Editing a helical minibinder against an archaeal nucleotidyltransferase domain protein

The starting design is a 91-residue, three-helix minibinder that lies mainly across two helices of its target and a nearby loop. The target is a polymerase beta nucleotidyltransferase domain-containing protein from a Thermoprotei archaeon, possibly just one domain of it. All structures and binding outcomes here are computed predictions, not measurements.

Target sequence: MKDIKYYEATAEKKRVLVKRIKEVLSKEEKVLLAIIYGSFTRRSFFRDIDIAVYAGELVDDFLRFETELCLKLTKATGVQVDVRAVDEAPAWFKLKVACEGTVIYEKFPGAYSLFLKEAVGEYQDIQLKYKYIKPRC

Starting binder: NKIKKIKKSKNWRKLSKKEKKEVVKEEKEMMKLIFNRIIELRDEIEELYEKIKKGSGGEKKEYREEIEEKGELMKMLLILLFKAEEQMKKR

Modelled complex:
Amino acid sequence: MKDIKYYEATAEKKRVLVKRIKEVLSKEEKVLLAIIYGSFTRRSFFRDIDIAVYAGELVDDFLRFETELCLKLTKATGVQVDVRAVDEAPAWFKLKVACEGTVIYEKFPGAYSLFLKEAVGEYQDIQLKYKYIKPRC
Amino acid sequence: NKIKKIKKSKNWRKLSKKEKKEVVKEEKEMMKLIFNRIIELRDEIEELYEKIKKGSGGEKKEYREEIEEKGELMKMLLILLFKAEEQMKKR
């Protein structure tokens, strides 16, 4: 039987985990923004930590980037950390993660604003396309 | 775009006066874009309600679903706008 680890954490333990995550992320040249979301933000009981990362134009292989960062963060925290690069994610997911999640890392002030401007701009473009390409006459 | 060229980790305190002005400008542009999109969504929802008044039953379901989707997006954008204002106050 494989063990499934569930983590029960006080607010203090969560802050310690976030601090360790920030320390790792601060050394990552390619991470511009990180947002923590999912059950970690809503519950004291969770199986893993979900982190959305935004790289801008610094990454060309997002699967490798996600995998390498996931391993680093899991090693640093002792908790399974799931990393998703949102650079190529649908705009609605970017907006949902920003709305429901908590920004835990900005490489520089304004990285969050840059991310949101792109997400809102991409959403608007998709809606315009849908408006002109109707499924019926 | 100038902000994307900042390759070193910097906090607000270490930014020059010119860099701080650029960050504030970018934040204000982001909030204006969100606000404008909220207004557009409101107008689009009003148009959909007019189509429901004139449309058939089959089309009414499609329009109602679209209204719900736009309403959910509108709520998210409002939350994001308030979050952005709160973050600017922290500085």

Binder helix 1 and the loop after it meet target Lys107, Phe108 and Pro109. Helix 2 follows the target helix carrying Ser113, Lys117 and Val120. Helix 3 sets Met76, Ile79 and Leu80 around target Cys99, while its Lys83 hydrogen bonds to the target backbone there. Each variant is compared with the parent sequence, meaning the best design so far.

1. Isoleucine 3 to leucine and leucine 15 to glutamate leave predicted affinity about level. Both old side chains reach target Pro109, Ile3 only faintly. Neither replacement keeps a lasting contact, and the binder sits differently. The starting design remains the parent sequence.

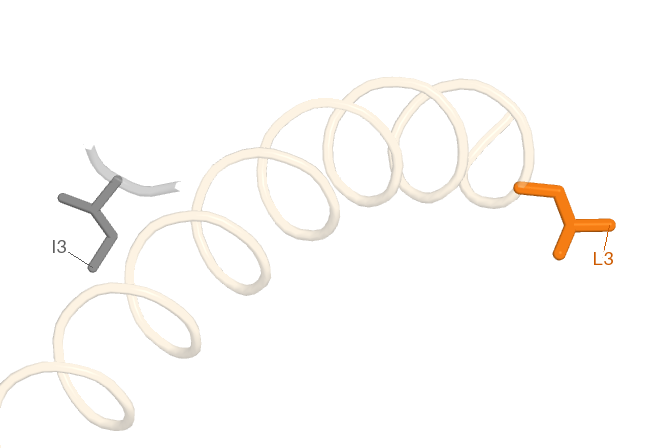
Isoleucine 3 to leucine, with the old binder overlaid on the new pose: old side chains are gray, new ones orange and target residues blue, though none is near enough to appear here. Only one of the repeated predictions is pictured each time, with dashes for its possible hydrogen bonds; some don't hold up in repeat predictions, and the text doesn't count them.

2. With leucine 80 to isoleucine, glutamine 87 to asparagine and arginine 91 to glutamine, the variant ranks far worse. Of the old residues, only Leu80 is well engaged, against target Ala98, Cys99 and Leu116. The variant cannot be placed reliably, so contacts do not reveal which edit is responsible.

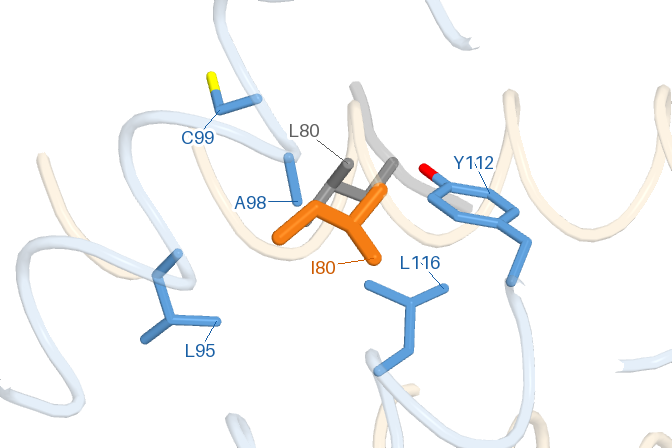
Leucine 80 to isoleucine, near target Ala98, Cys99 and Leu116.

3. Leucine 15 to glycine plus isoleucine 34 to leucine makes predicted affinity fall sharply. Binder Leu15 rests on target Pro109, while binder Ile34 only grazes target Leu116 and Val120. No dependable pose emerges afterward. Glycine may loosen the binder's loop, but its effect is not isolated.

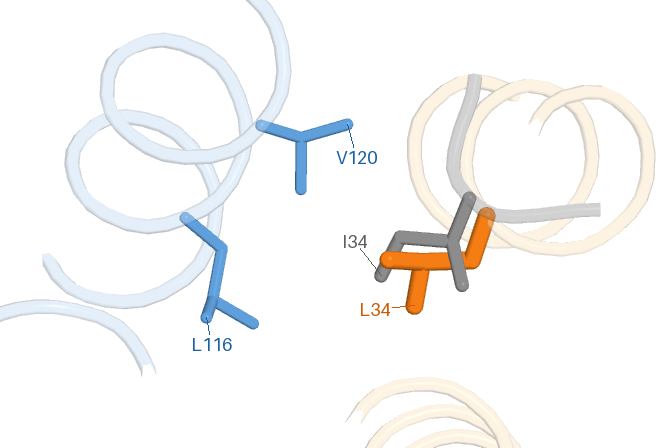
Isoleucine 34 to leucine, beside target Leu116 and Val120.

4. Glutamate 26 to alanine with leucine 73 to lysine ranks about the same. The first edit removes a salt bridge to target Lys117, and the second removes packing against target Tyr123. The binder adopts another pose, which may offset those losses. Neither edit is kept.

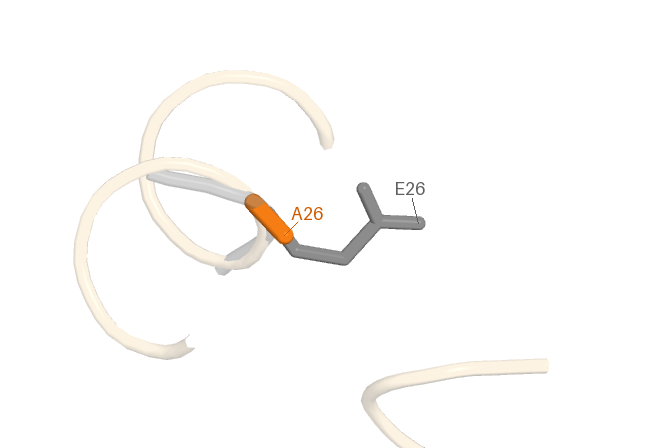
Glutamate 26 to alanine, with the old binder overlaid on the new pose and no target residue in range.

5. After methionine 30 to threonine and glutamine 87 to asparagine, predicted affinity rises. Thr30 retains methionine's contacts with target Ser113, Leu116 and Lys117 and adds hydrogen bonds to that serine. Binder Asn87, unlike the disengaged glutamine, hydrogen bonds to target Glu106 and lies against target Tyr112. Binder Glu27 also settles onto target Gly110 and Ser113. Short polar side chains plausibly suit these partly polar sites, though the credit cannot be divided. Both edits enter the parent sequence.

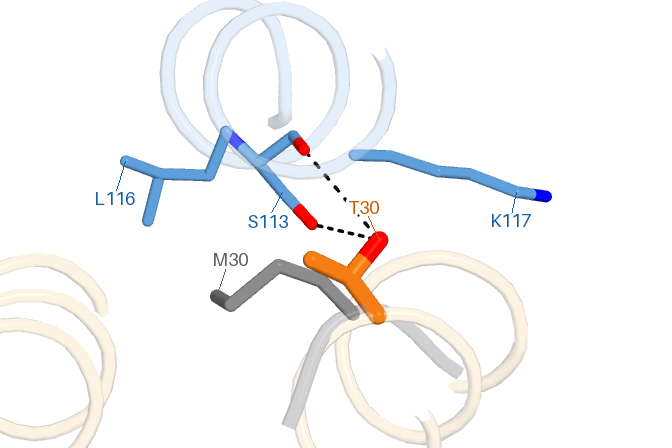
Methionine 30 to threonine, with target Ser113, Leu116 and Lys117.

6. Serine 9 to glycine and lysine 10 to tryptophan give much lower predicted affinity. Both old residues hydrogen bond to the backbone of target Lys107. Those bonds vanish, although the new Trp10 leans on target Phe108 and Pro109. Glycine may weaken helix 1, and the aromatic packing apparently fails to compensate.

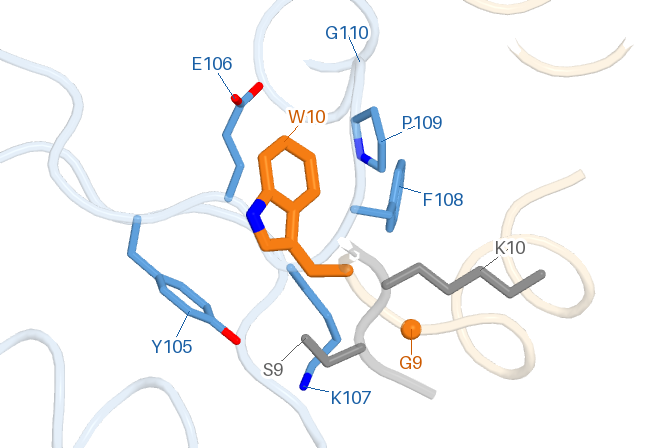
Serine 9 to glycine and lysine 10 to tryptophan, near target Lys107, Phe108 and Pro109.

7. Valine 23 to isoleucine with glutamate 27 to glutamine leaves the ranking essentially unchanged. Binder position 23 goes from resting on target Pro109 to brushing it as the pose shifts. Gln27 covers target Gly110 and Ser113 as glutamate does, suggesting that the charge is dispensable. The parent sequence stays.

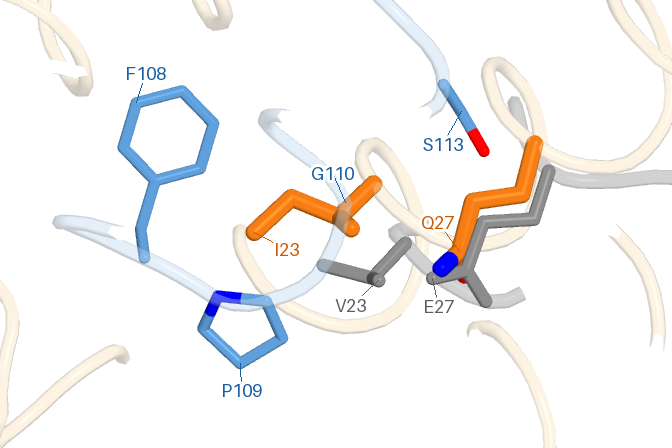
Valine 23 to isoleucine and glutamate 27 to glutamine, near target Pro109, Gly110 and Ser113.

8. The variant with methionine 76 to valine and lysine 83 to tyrosine ranks far worse. Binder Met76 covers target Leu95 and Cys99, and binder Lys83 hydrogen bonds to the backbone of target Cys99 and Gly101. The new pose is too uncertain to read. Valine may lack the reach, and tyrosine probably cannot mimic lysine's flexible approach to backbone carbonyls.

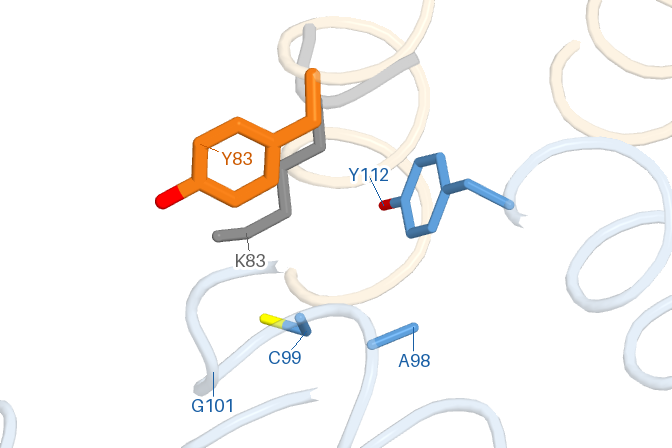
Lysine 83 to tyrosine, with target Ala98, Cys99, Gly101 and Tyr112.

9. With glutamate 44 to leucine and lysine 83 to valine, predicted affinity falls steeply. Binder Glu44 has no stable target partner, whereas valine at 83 removes an amino group suited to bonding with the target backbone. Again there is no trustworthy pose. Losing Lys83 is the likely common cause, although it is never edited alone.

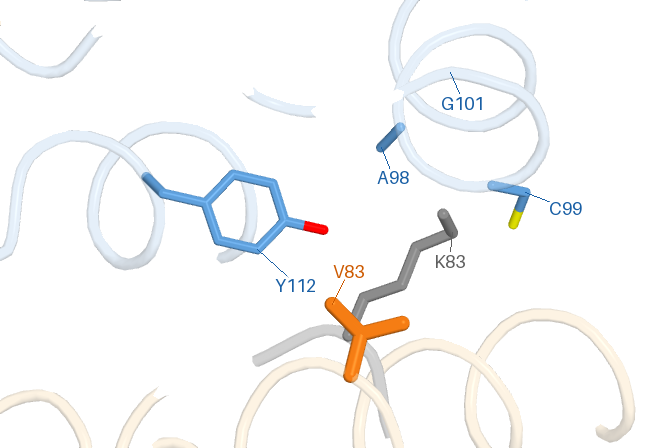
Lysine 83 to valine, overlaid on the earlier pose near target Cys99, Gly101 and Tyr112.

10. Lysine 4 to arginine, isoleucine 6 to leucine and valine 23 to phenylalanine together rank much worse. Binder position 4 trades bonds with target Tyr54 and Glu118 for a salt bridge to target Glu57. The new Leu6 and Phe23 both meet target Phe108. The shifted pose breaks the backbone bond from binder Lys10 to target Lys107 and brings binder Glu27 near target Glu106, so repulsion may contribute.

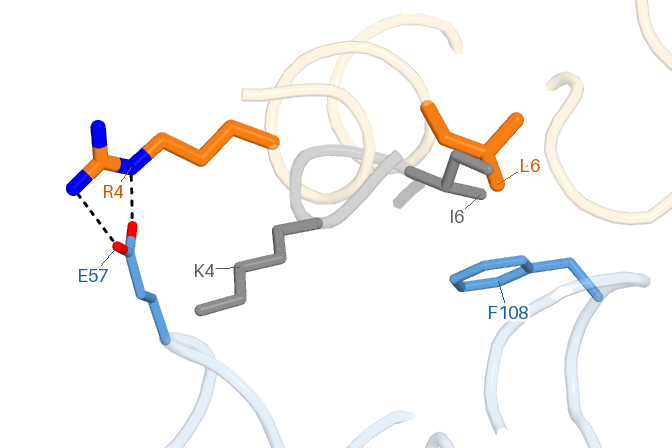
Lysine 4 to arginine and isoleucine 6 to leucine, overlaid in the new pose near target Glu57 and Phe108.

11. For serine 9 to tyrosine, tryptophan 12 to tyrosine and valine 23 to isoleucine, predicted affinity is higher. Tyr9 exchanges serine's bond to the backbone of target Lys107 for packing against target Phe108. Tyr12 keeps tryptophan's contact with target Pro109 and also reaches that phenylalanine, while Ile23 only skims the proline. As the pose shifts, binder Ile6 moves onto target Leu32 and Gly56. Ring against ring packing is a plausible explanation, and all three edits are carried forward.

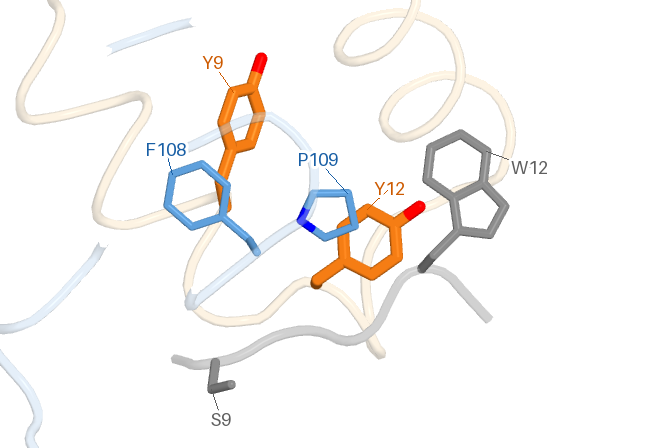
Serine 9 to tyrosine and tryptophan 12 to tyrosine, overlaid in the new pose beside target Phe108 and Pro109.

12. Lysine 10 to glutamate, threonine 30 to glutamine and isoleucine 34 to leucine send predicted affinity far lower. In the parent sequence, Lys10 now forms a salt bridge with target Glu57 and bonds to the backbone of target Glu29, so an acid there is probably repelled. The binder shifts, and positions 10, 30 and 34 all disengage, costing the threonine's contacts with target Ser113 and Lys117 too.

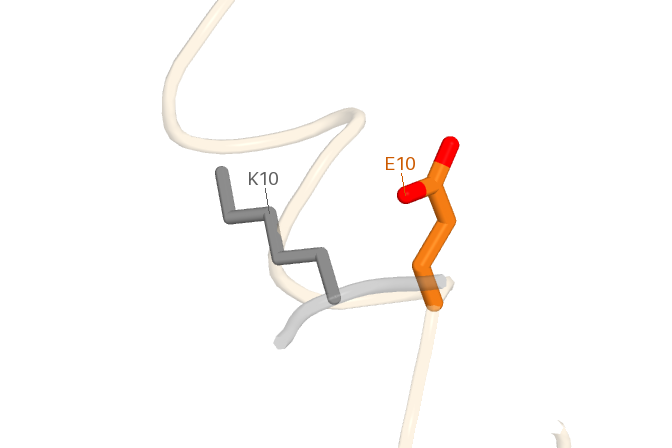
Lysine 10 to glutamate, with the old binder overlaid on the new pose and no target residue nearby.

13. Leucine 33 to phenylalanine with leucine 80 to isoleucine ranks better. Binder Leu33 has no persistent contact by this point, whereas the larger ring reaches target Val120 and Gly121, where glycine's lack of a side chain presumably leaves room. Ile80 keeps target Ala98, Cys99 and Leu116 and adds target Leu95. The same isoleucine appears in the much worse variant 2, a warning against blaming every edit in a losing group. Both edits join the parent sequence.

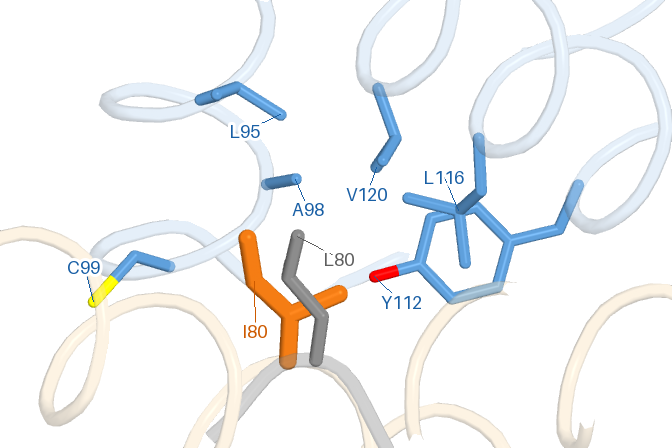
Leucine 80 to isoleucine, among target Leu95, Ala98, Cys99 and Leu116.

14. Glutamate 27 to glutamine and lysine 61 to arginine hardly move predicted affinity. Gln27 loses a hydrogen bond to the backbone of target Gly110 but still lies against it and target Ser113, again suggesting that packing matters more than charge. Binder position 61 stays out of the interface. Neither edit is adopted.

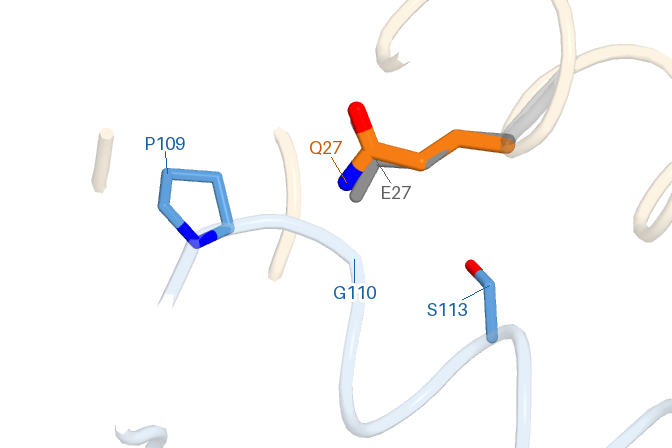
Glutamate 27 to glutamine, with target Pro109, Gly110 and Ser113.

15. Glutamate 69 to phenylalanine with phenylalanine 82 to glycine ranks about level. Unlike glutamate, Phe69 reaches target Tyr123 and Gln127, while binder position 82 has no regular partner either way. The added contact brings no clear gain, and the parent sequence stands.

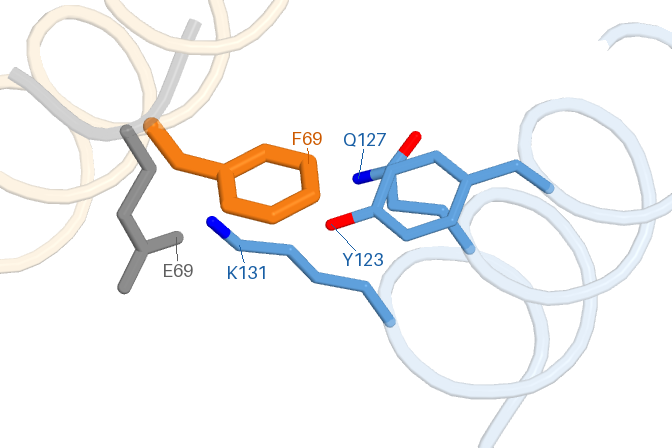
Glutamate 69 to phenylalanine, near target Tyr123, Gln127 and Lys131.

16. With glutamate 27 to alanine and arginine 91 to lysine, predicted affinity is lower. Ala27 loses target Gly110 and scarcely reaches target Ser113, and Lys91 only brushes target Pro109, where arginine rests. Since glutamine is tolerated at binder position 27, lost side-chain length is a reasonable suspect, though either edit could contribute.

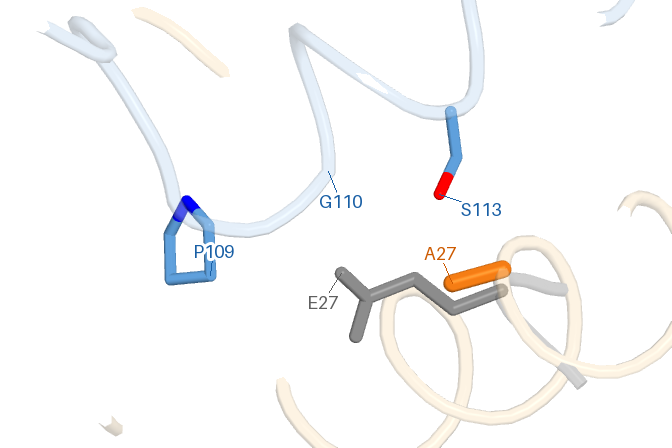
Glutamate 27 to alanine, with target Pro109, Gly110 and Ser113.

17. Lysine 28 to leucine, tyrosine 49 to glutamate and glutamate 69 to phenylalanine leave predicted affinity much as it is. Binder positions 28 and 49 are uninvolved before and after. Phe69 again meets target Tyr123 without evident benefit, so this patch seems to offer little. The edits are dropped.

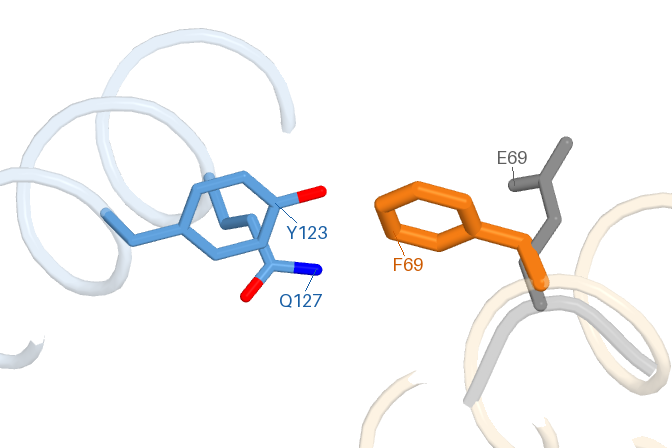
Glutamate 69 to phenylalanine, beside target Tyr123 and Gln127.

18. Isoleucine 34 to proline plus leucine 73 to glutamate ranks far worse. Binder Ile34 sits on target Leu116 and Val120, and binder Leu73 on target Tyr123. These contacts disappear in a different pose. Proline probably distorts helix 2, since it cannot donate a backbone hydrogen bond, and the new charge may add to the cost.

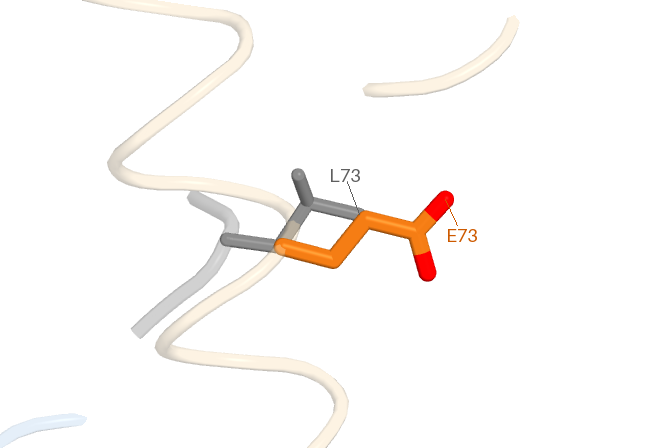
Leucine 73 to glutamate, with the old binder overlaid on the new pose and no target residue close enough to draw.

19. After isoleucine 6 to glutamate and phenylalanine 33 to tyrosine, predicted affinity falls a long way. Glu6 gives up target Leu32 and Gly56 and lies near target Glu57, which loses its salt bridge to binder Lys10. Tyr33 keeps target Val120 but not Gly121. An acid replacing a hydrophobic contact beside another acid is a likely problem, although the tyrosine may matter too.

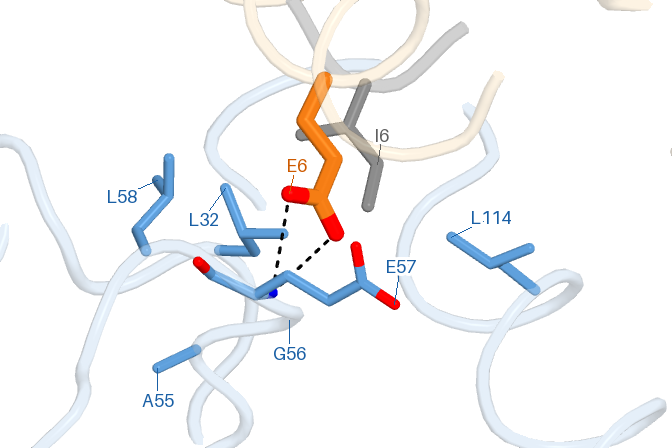
Isoleucine 6 to glutamate, near target Leu32, Gly56, Glu57 and Leu58.

The best design is variant 13, which also carries the edits of variants 5 and 11. It ranks far better than the start, and its interface is predicted with confidence.

Final binder: NKIKKIKKYKNYRKLSKKEKKEIVKEEKETMKFIFNRIIELRDEIEELYEKIKKGSGGEKKEYREEIEEKGELMKMLLIILFKAEENMKKR

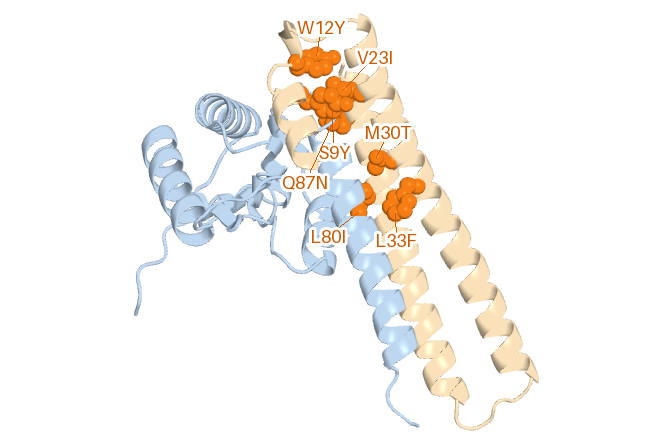
The final complex, with the target pale blue, the binder pale orange and side chains that differ from the start as orange spheres.

Against this target, the predictions favor a hydrophobic center. Binder Met76, Ile79 and Ile80 gather around target Cys99, while binder Phe33 and Ile34 cover target Leu116, Val120 and Gly121. They also favor tyrosines at binder positions 9 and 12 against target Phe108 and Pro109, and isoleucine at 6 against target Leu32.

Around that center, the preferred binder residues are polar: lysine at 83 for the backbone of target Cys99 and Gly101, lysine at 10 for target Glu57, threonine at 30 for target Ser113, and asparagine at 87 for target Glu106. Binder position 27 accepts glutamate or glutamine.

The predictions argue against acids at binder positions 6 and 10, glycine at 9 or 15, alanine at 27, leucine or proline at 34, and replacing Lys83. Every variant combines edits, so each of these preferences remains an inference.